# Mutating a minibinder against CD70

The target was the THD domain of human CD70 antigen.

Target sequence: DVAELQLNHTGPQQDPRLYWQGGPALGRSFLHGPELDKGQLRIHRDGIYMVHIQVTLAICSSTTASRHHPTTLAVGICSPASRSISLLRLSFHQGCTIASQRLTPLARGDTLCTNLTGTLLPSRNTDETFFGVQWV

Starting binder sequence: NPLSGDERVRIAAAGMIAVLEEQDDADSAHLAYFLRKVAQGLREGRSAPDPDAAADHLFRRLALLVRVLYADNEDARTRLLAIIEEGSQ

Predicted starting complex, target first:
């Protein structure tokens, strides 16, 4: 099971959710096993996964990103658990790009959600912003 | 009489959950949640085509994860790895 996703769109002004897309027609993306449901990644096979994300901010200076309302990125399991489980939480302190990965157990039916909070918007370039999982 | 891979996983999951519930941290709670869902799926009849191979694979990955998550907690690490080792046999 493996997925590599591109940013599709961000939510409206009050919704920090990032929405993803992937598939053979898009190039530089793939989705084998996991499924996209309304822009969110859903796991179909229990296992230990490497979860990875890179987000680059589209219009950014290190002063703006860190000074007033730091932009933060969160990746977590938002469903079906009764309470979301945090997997990664990162802040843009001194740069416009973050990348991280984490080895984590994911169960069948888990949905991964990503939130980017703050005033800055992510780059939609597929080599700057991408999100994925790999069953290991 | 040797246990099937599914039986080995269910037994190991129960033992590991007990240790994990003593640990009082988010990673332990998450791993316990995962193990409960795996065990539930097995009880519902969700089995891999080769249950022994699937169990062996899972135990190898659980051992990797435990070594990472409990690098600084010798007691939990040792207890969890012992359960995994027993399940691998």
């Amino acid at each position: 099971d493996v997925a590599e996703l591109q940013l599709n769109h961000t939510g409206p002004q009050q919704d920090p959710r990032l929405y993803w897309q992937g598939g053979p027609a898009l190039g530089r993306s793939f989705l084998h096993g996991p499924e996209l449901d309304k822009g969110q990644l859903r796991i179909h096979r229990d296992g230990i996964y490497m979860v990875h994300i890179q987000v680059t901010l589209a219009i950014c200076s290190s002063t703006t990103a860190s000074r007033h309302h730091p932009t933060t990125l969160a990746v977590g399991i938002c469903s079906p658990a009764s309470r979301s489980i945090s997997l990664l939480r990162l802040s843009f302190h001194q740069g416009c790009t973050i990348a991280s990965q984490r080895l984590t157990p994911l169960a069948r039916g888990d949905t991964l959600c990503t939130n980017l909070t703050g005033t800055l918007l992510p780059s939609r370039n597929t080599d700057e912003t991408f999100f994925g999982v790999q069953w290991v | 009489n040797p246990l099937s891979g599914d039986e080995r996983v269910r037994i190991a999951a129960a033992g590991m959950i007990a240790v994990l519930e003593e640990q009082d941290d988010a990673d332990s709670a998450h791993l316990a949640y995962f193990l409960r869902k795996v065990a539930q799926g097995l009880r519902e009849g969700r089995s891999a085509p080769d249950p022994d191979a699937a169990a062996d694979h899972l135990f190898r990955r659980l051992a990797l994860l435990v070594r990472v998550l409990y690098a600084d907690n010798e007691d939990a690490r040792t207890r969890l790895l012992a359960i995994i080792e027993e399940g691998s046999q």

All structures and effects on binding described here were computed, and none was measured in an experiment.

## Candidate 1: R46E

The thing to know about R46E is that it was predicted to weaken binding relative to the starting design, the first reference. Binder R46, in a loop, had rested against target R108 despite their shared positive charge. Glutamate formed a salt bridge there instead, but contacts shifted elsewhere: binder H30 left target I77, binder H57 lost its hydrogen bond to the backbone of target V136, and new contacts formed with target R83 and T104. These shifts may have outweighed the better charge pairing, and the mutation was dropped.

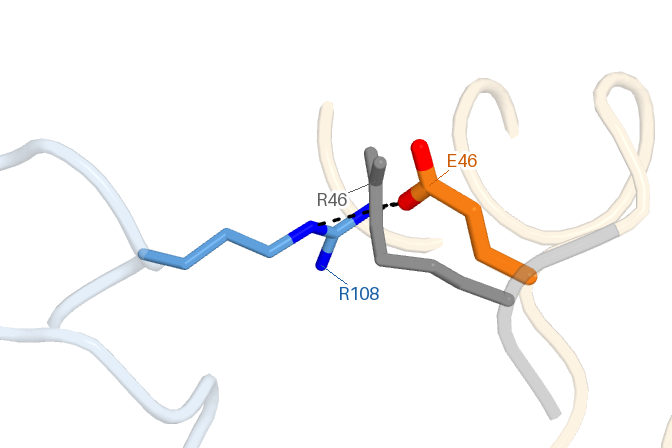
R46E beside target R108, with the old side chain in gray, the new one in orange and the target in blue. Dashes in these pictures mark polar contacts in a single prediction; some don't hold up in repeat predictions, and the text doesn't count them.

## Candidate 2: G41S, H57R and L69W

Together, G41S, H57R and L69W made the design bind better in the prediction. On binder helix 3, L69 had only grazed target R102. The larger tryptophan lay against target R102, T104 and P105 and hydrogen-bonded to the backbone of target L103. Its indole ring offers both a broad face and an NH donor, which plausibly suited this strand.

Binder S41, on helix 2, just reached target D46, while binder R57, on helix 3, kept histidine's contacts with target W135 and V136. W69 looked the likeliest contributor, although this candidate could not separate the three. All were carried into the new reference.

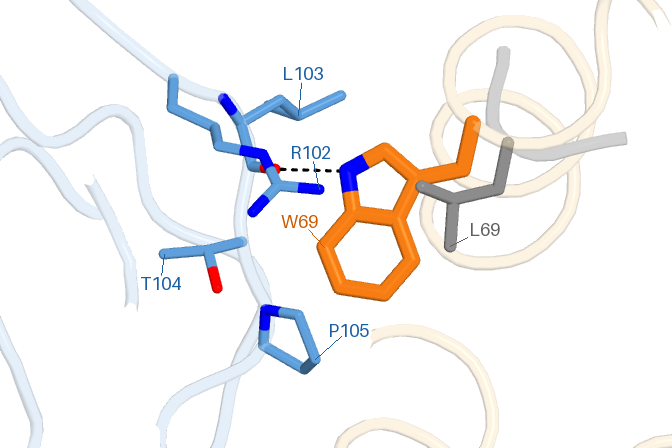
L69W with target R102, L103, T104 and P105.

## Candidate 3: Y33R

Y33R in the binder strengthened predicted binding. The tyrosine, on helix 2, had touched target A81 and I85 and hydrogen-bonded to target D110. Arginine gave up A81, stayed against I85 and formed a salt bridge with D110. That charge pairing probably explained the gain, though binder H30 also acquired a hydrogen bond to target T104 and binder K37 lost one to the backbone of target R108. This candidate became the reference.

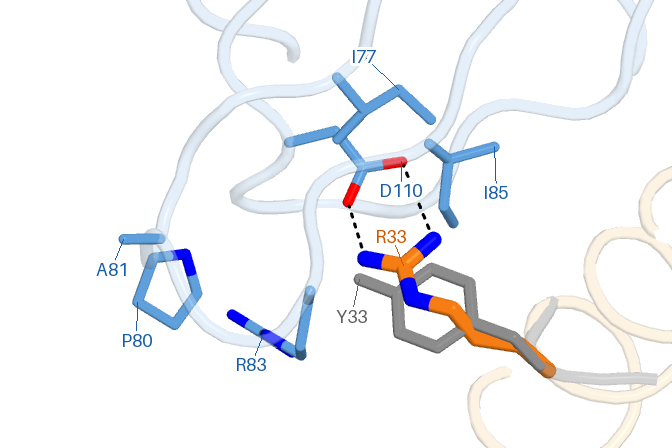
Y33R among target I77, P80, A81, R83, I85 and D110.

## Candidate 4: V19I and E21A

When V19I and E21A were introduced into the reference, computed binding improved slightly. Both positions lay on binder helix 1 and made no lasting contact with the target before or after, so the contacts did not explain the small gain. Both mutations were kept.

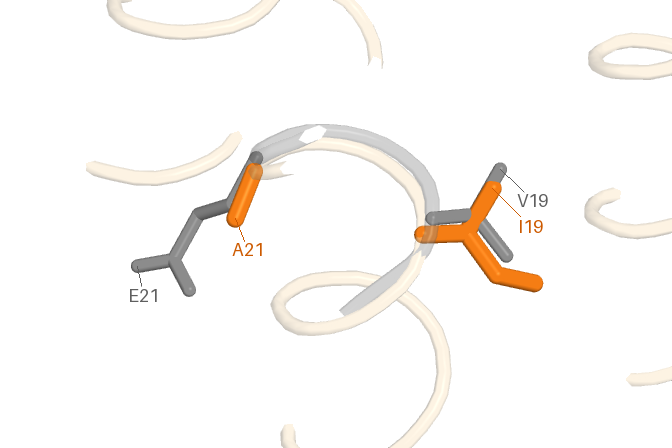
V19I and E21A, with no target residue near enough to show.

## Candidate 5: G15A and G87A

The predicted effect of G15A with G87A was about neutral. These positions, on binder helices 1 and 4, had no stable target contact as either glycine or alanine. Alanine generally suits a helix better, and binder L65 picked up a contact with target I48, but no clear benefit followed. The reference stayed as it was.

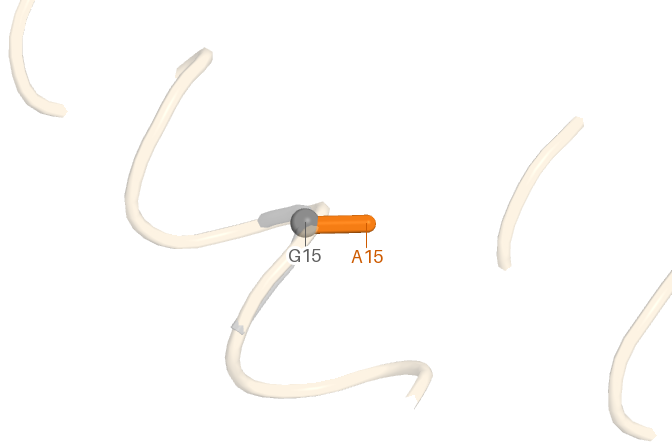
G15A, with no target residue close enough to be drawn.

## Candidate 6: M16I, A32V and R61A

With M16I, A32V and R61A, the binder was predicted to rank alongside the reference. Binder positions 16 and 32, on helices 1 and 2, remained out of steady contact. On helix 3, R61 had leaned on target I48 and V136 and hydrogen-bonded to the V136 backbone. Alanine still touched both but lost the bond, while binder L65 gained contact with target I48 and binder W69 with target L103. The bond therefore seemed dispensable, unless the other changes compensated for it. None of these mutations was retained.

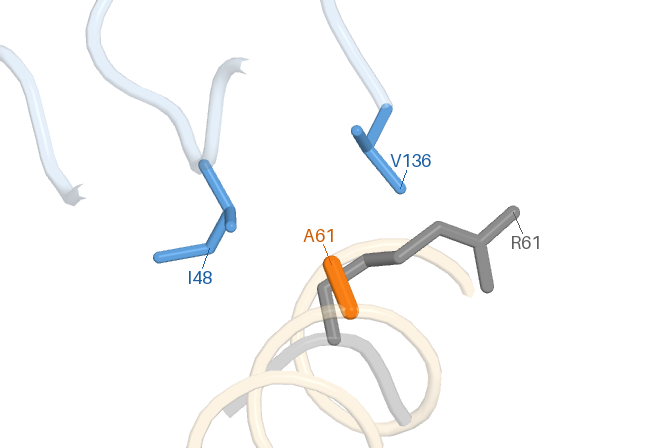
R61A beside target I48 and V136.

## Candidate 7: R61G and A63S

The main point about R61G with A63S is that the pair left the modelled interaction about as strong as before. Without a side chain, binder position 61 only brushed target I48 and lost target V136. Binder position 63, also on helix 3, made no steady contact in either form. New hydrogen bonds, from binder S41 to target R108 and from binder R57 to the backbone of target W135, may have offset the loss. The reference was unchanged.

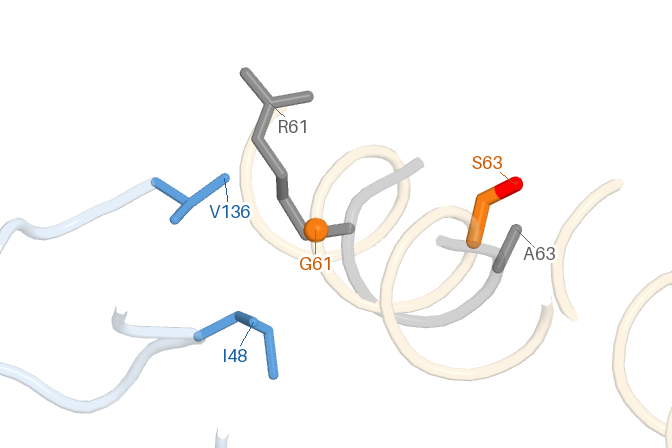
R61G and A63S with target I48 and V136.

## Candidate 8: R61Y

R61Y made the design bind far worse in the prediction. Tyrosine still lay against target I48 and V136 but lacked the backbone hydrogen bond. That loss alone was an unlikely cause, since alanine and glycine had lacked it too. More tellingly, binder R33 lost target I85 and its salt bridge with target D110, and binder L31 left target P105. Binder K37 paired with target D46 but also approached the positive target R108. The bulky, rigid ring may have shifted the binder and disturbed helix 2. The mutation was discarded.

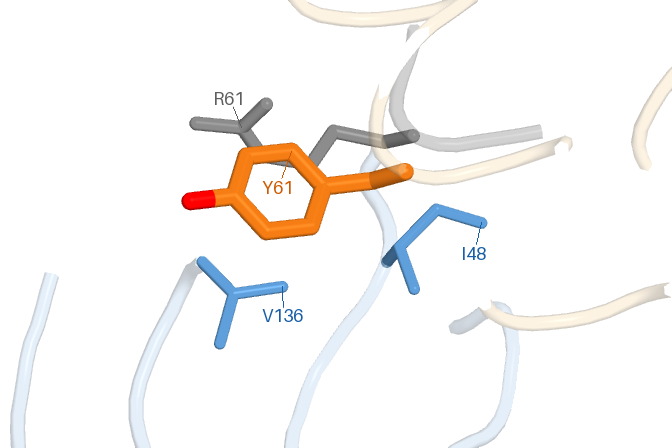
R61Y next to target I48 and V136.

## Candidate 9: M16L and L58F

M16L and L58F in the binder left predicted binding essentially as it was. Neither position, on helices 1 and 3 respectively, engaged the target steadily before or after. Binder L65 and V68 gained contacts with target I48 and L103 respectively, without evident benefit, and the pair was not carried forward.

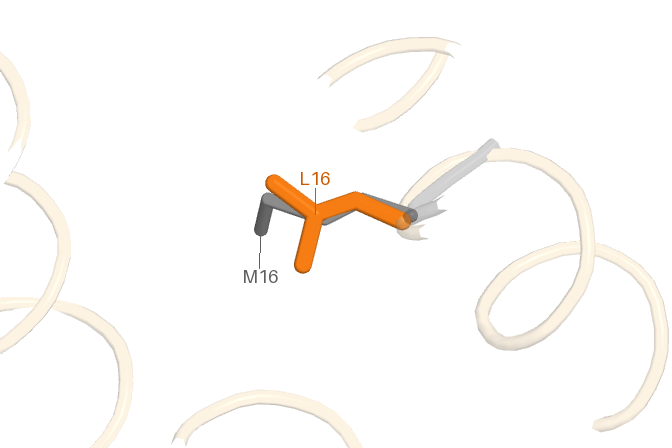
M16L, with no target residue near enough to appear.

## Candidate 10: W69L

When W69L was introduced into the reference, modelled binding was greatly weakened. Leucine made only glancing contact with target R102, and lost both the packing against target T104 and P105 and the hydrogen bond to the backbone of target L103. This reversal isolated one mutation from candidate 2 and supported a major role for tryptophan, since binder S41 and R57 were still present. The reference kept W69.

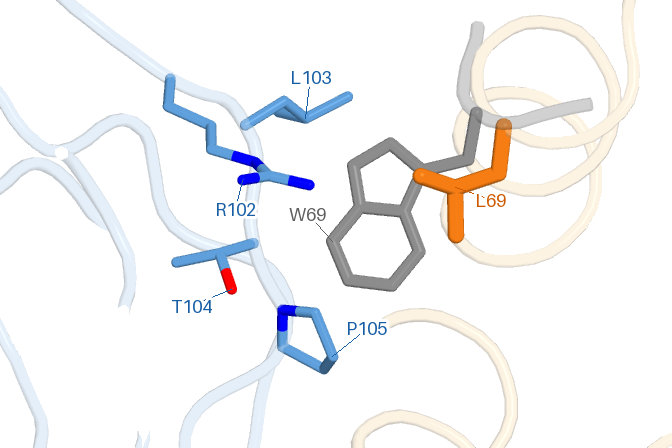
W69L with target R102, L103, T104 and P105.

## Candidate 11: R46E

The computed effect of R46E, now made in the current reference, was roughly neutral. Glutamate in the binder loop again replaced a like-charge encounter with a salt bridge to target R108. Binder F34 lost target I48, while binder L65 gained it and binder V68 reached target L103. The contrast with candidate 1 suggested that the mutation's cost depended on the surrounding interface. In neither setting did the salt bridge bring a net gain, and R46 stayed.

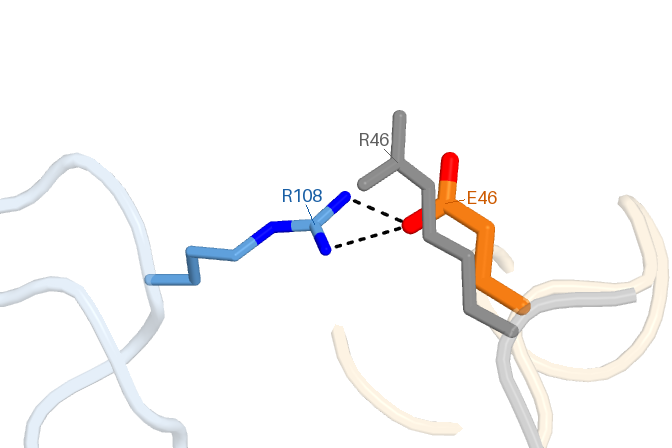
R46E beside target R108.

## Candidate 12: S41G, R57H and W69Q

With S41G, R57H and W69Q, the binder ranked far below the reference in predicted binding. It could not be placed reliably on the target, so its new contacts could not be interpreted. Binder positions 41 and 57 had returned to their starting residues, while glutamine removed the ring that had covered target R102, T104 and P105. Candidate 10 made the loss of tryptophan a plausible cause, but the three effects were not separated here. The reference stood.

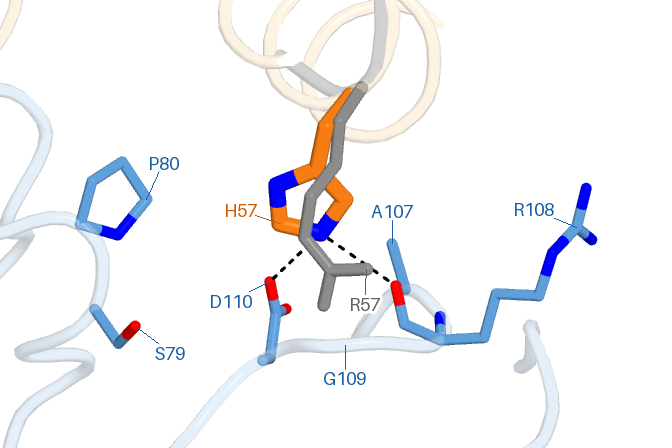
R57H, with the old binder laid onto the new pose and target S79, P80, A107, R108, G109 and D110 drawn.

## Candidate 13: W69Y

The thing to know about W69Y is that it sharply weakened the predicted interaction. Tyrosine preserved the contact with target R102 and the hydrogen bond to the backbone of target L103, but no longer covered target T104 and P105. An aromatic ring with a donor was apparently not enough. Together with the leucine result, this pointed to the breadth of tryptophan's fused rings as the important feature. W69 was retained.

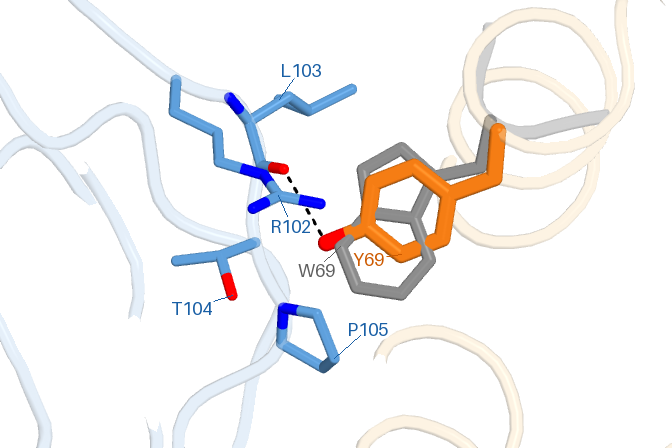
W69Y with target R102, L103, T104 and P105.

## Candidate 14: L65Y

L65Y was predicted to make the design bind much worse. Leucine, on binder helix 3, had rested on target L103 and P105, and tyrosine extended this to target I48 and T104. However, binder W69, one helical turn away, lost T104 and its hydrogen bond to the L103 backbone, and binder F34 lost I48. The larger side chain seemed to have gained its contacts by crowding out its neighbors. The reference kept L65.

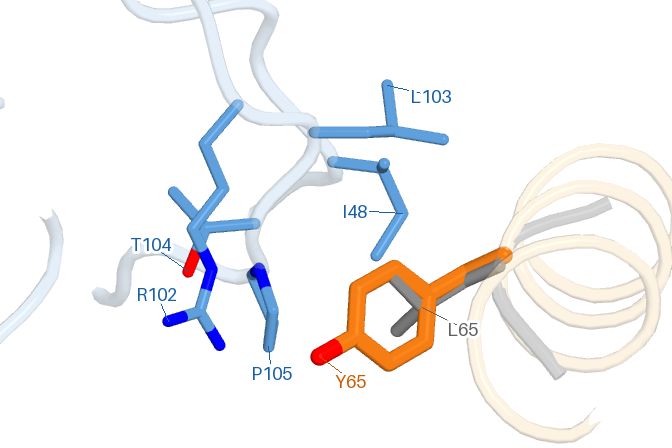
L65Y among target I48, R102, L103, T104 and P105.

## Candidate 15: R46D and R61K

R46D and R61K in the binder left expected binding about the same. The new loop aspartate formed a salt bridge with target R108, as glutamate had. Lysine kept arginine's packing against target I48 and V136 without the backbone hydrogen bond, consistent with binder position 61 accepting a flexible chain more readily than a ring. Neither mutation was adopted.

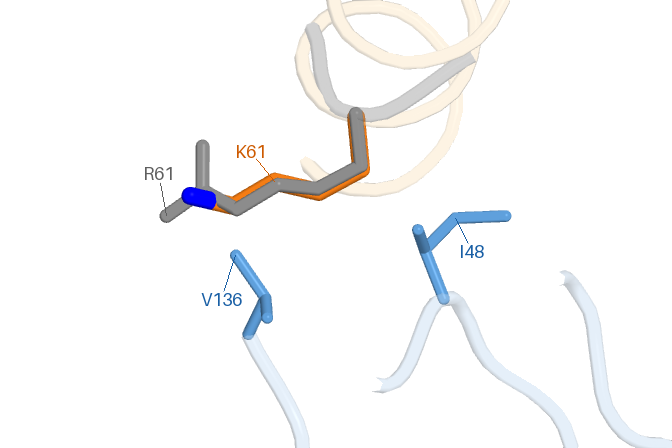
R61K beside target I48 and V136.

## The final design

The best design overall was candidate 4, carrying V19I, E21A, Y33R, G41S, H57R and L69W. It was predicted to bind far better than the starting design, and its interface was modelled with confidence.

Final binder sequence: NPLSGDERVRIAAAGMIAILAEQDDADSAHLARFLRKVAQSLREGRSAPDPDAAADRLFRRLALLVRVWYADNEDARTRLLAIIEEGSQ

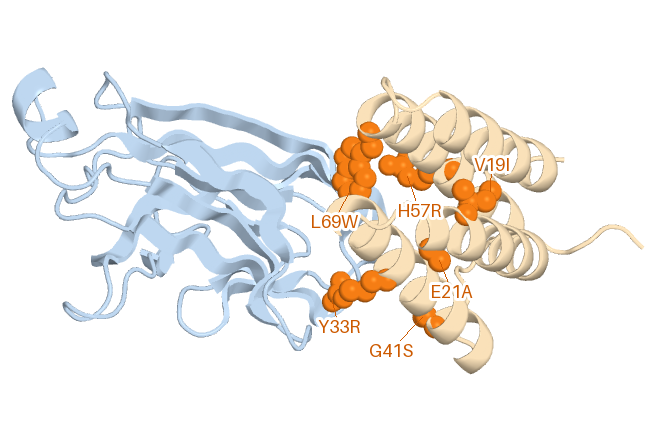
The whole final complex, with the target in pale blue, the binder in pale orange and side chains that differ from the start as orange spheres.

## What CD70 wanted from a binder

The predictions favored an interface built on binder helices 2 and 3. On helix 3, the clearest preferences were tryptophan at 69, broad enough to span target R102 to P105, and leucine at 65, compact enough to leave it room. On helix 2, they favored arginine at 33, which could both lie against target I85 and pair with target D110.

Other contacts persisted without being tested individually. Binder H30, L31, F34 and L64 covered the largely nonpolar surface around target L103 and P105, and binder R57 met target W135 and V136. In the final design, binder D27 and K37 formed salt bridges with target R102 and D110 respectively.

The predictions argued against smaller side chains at binder position 69 and against tyrosine at 61 or 65. Small or flexible residues at 61 appeared tolerated, though only tried alongside other mutations. An acidic residue at binder position 46 brought no gain despite its salt bridge, and mutations away from the interface helped slightly at most.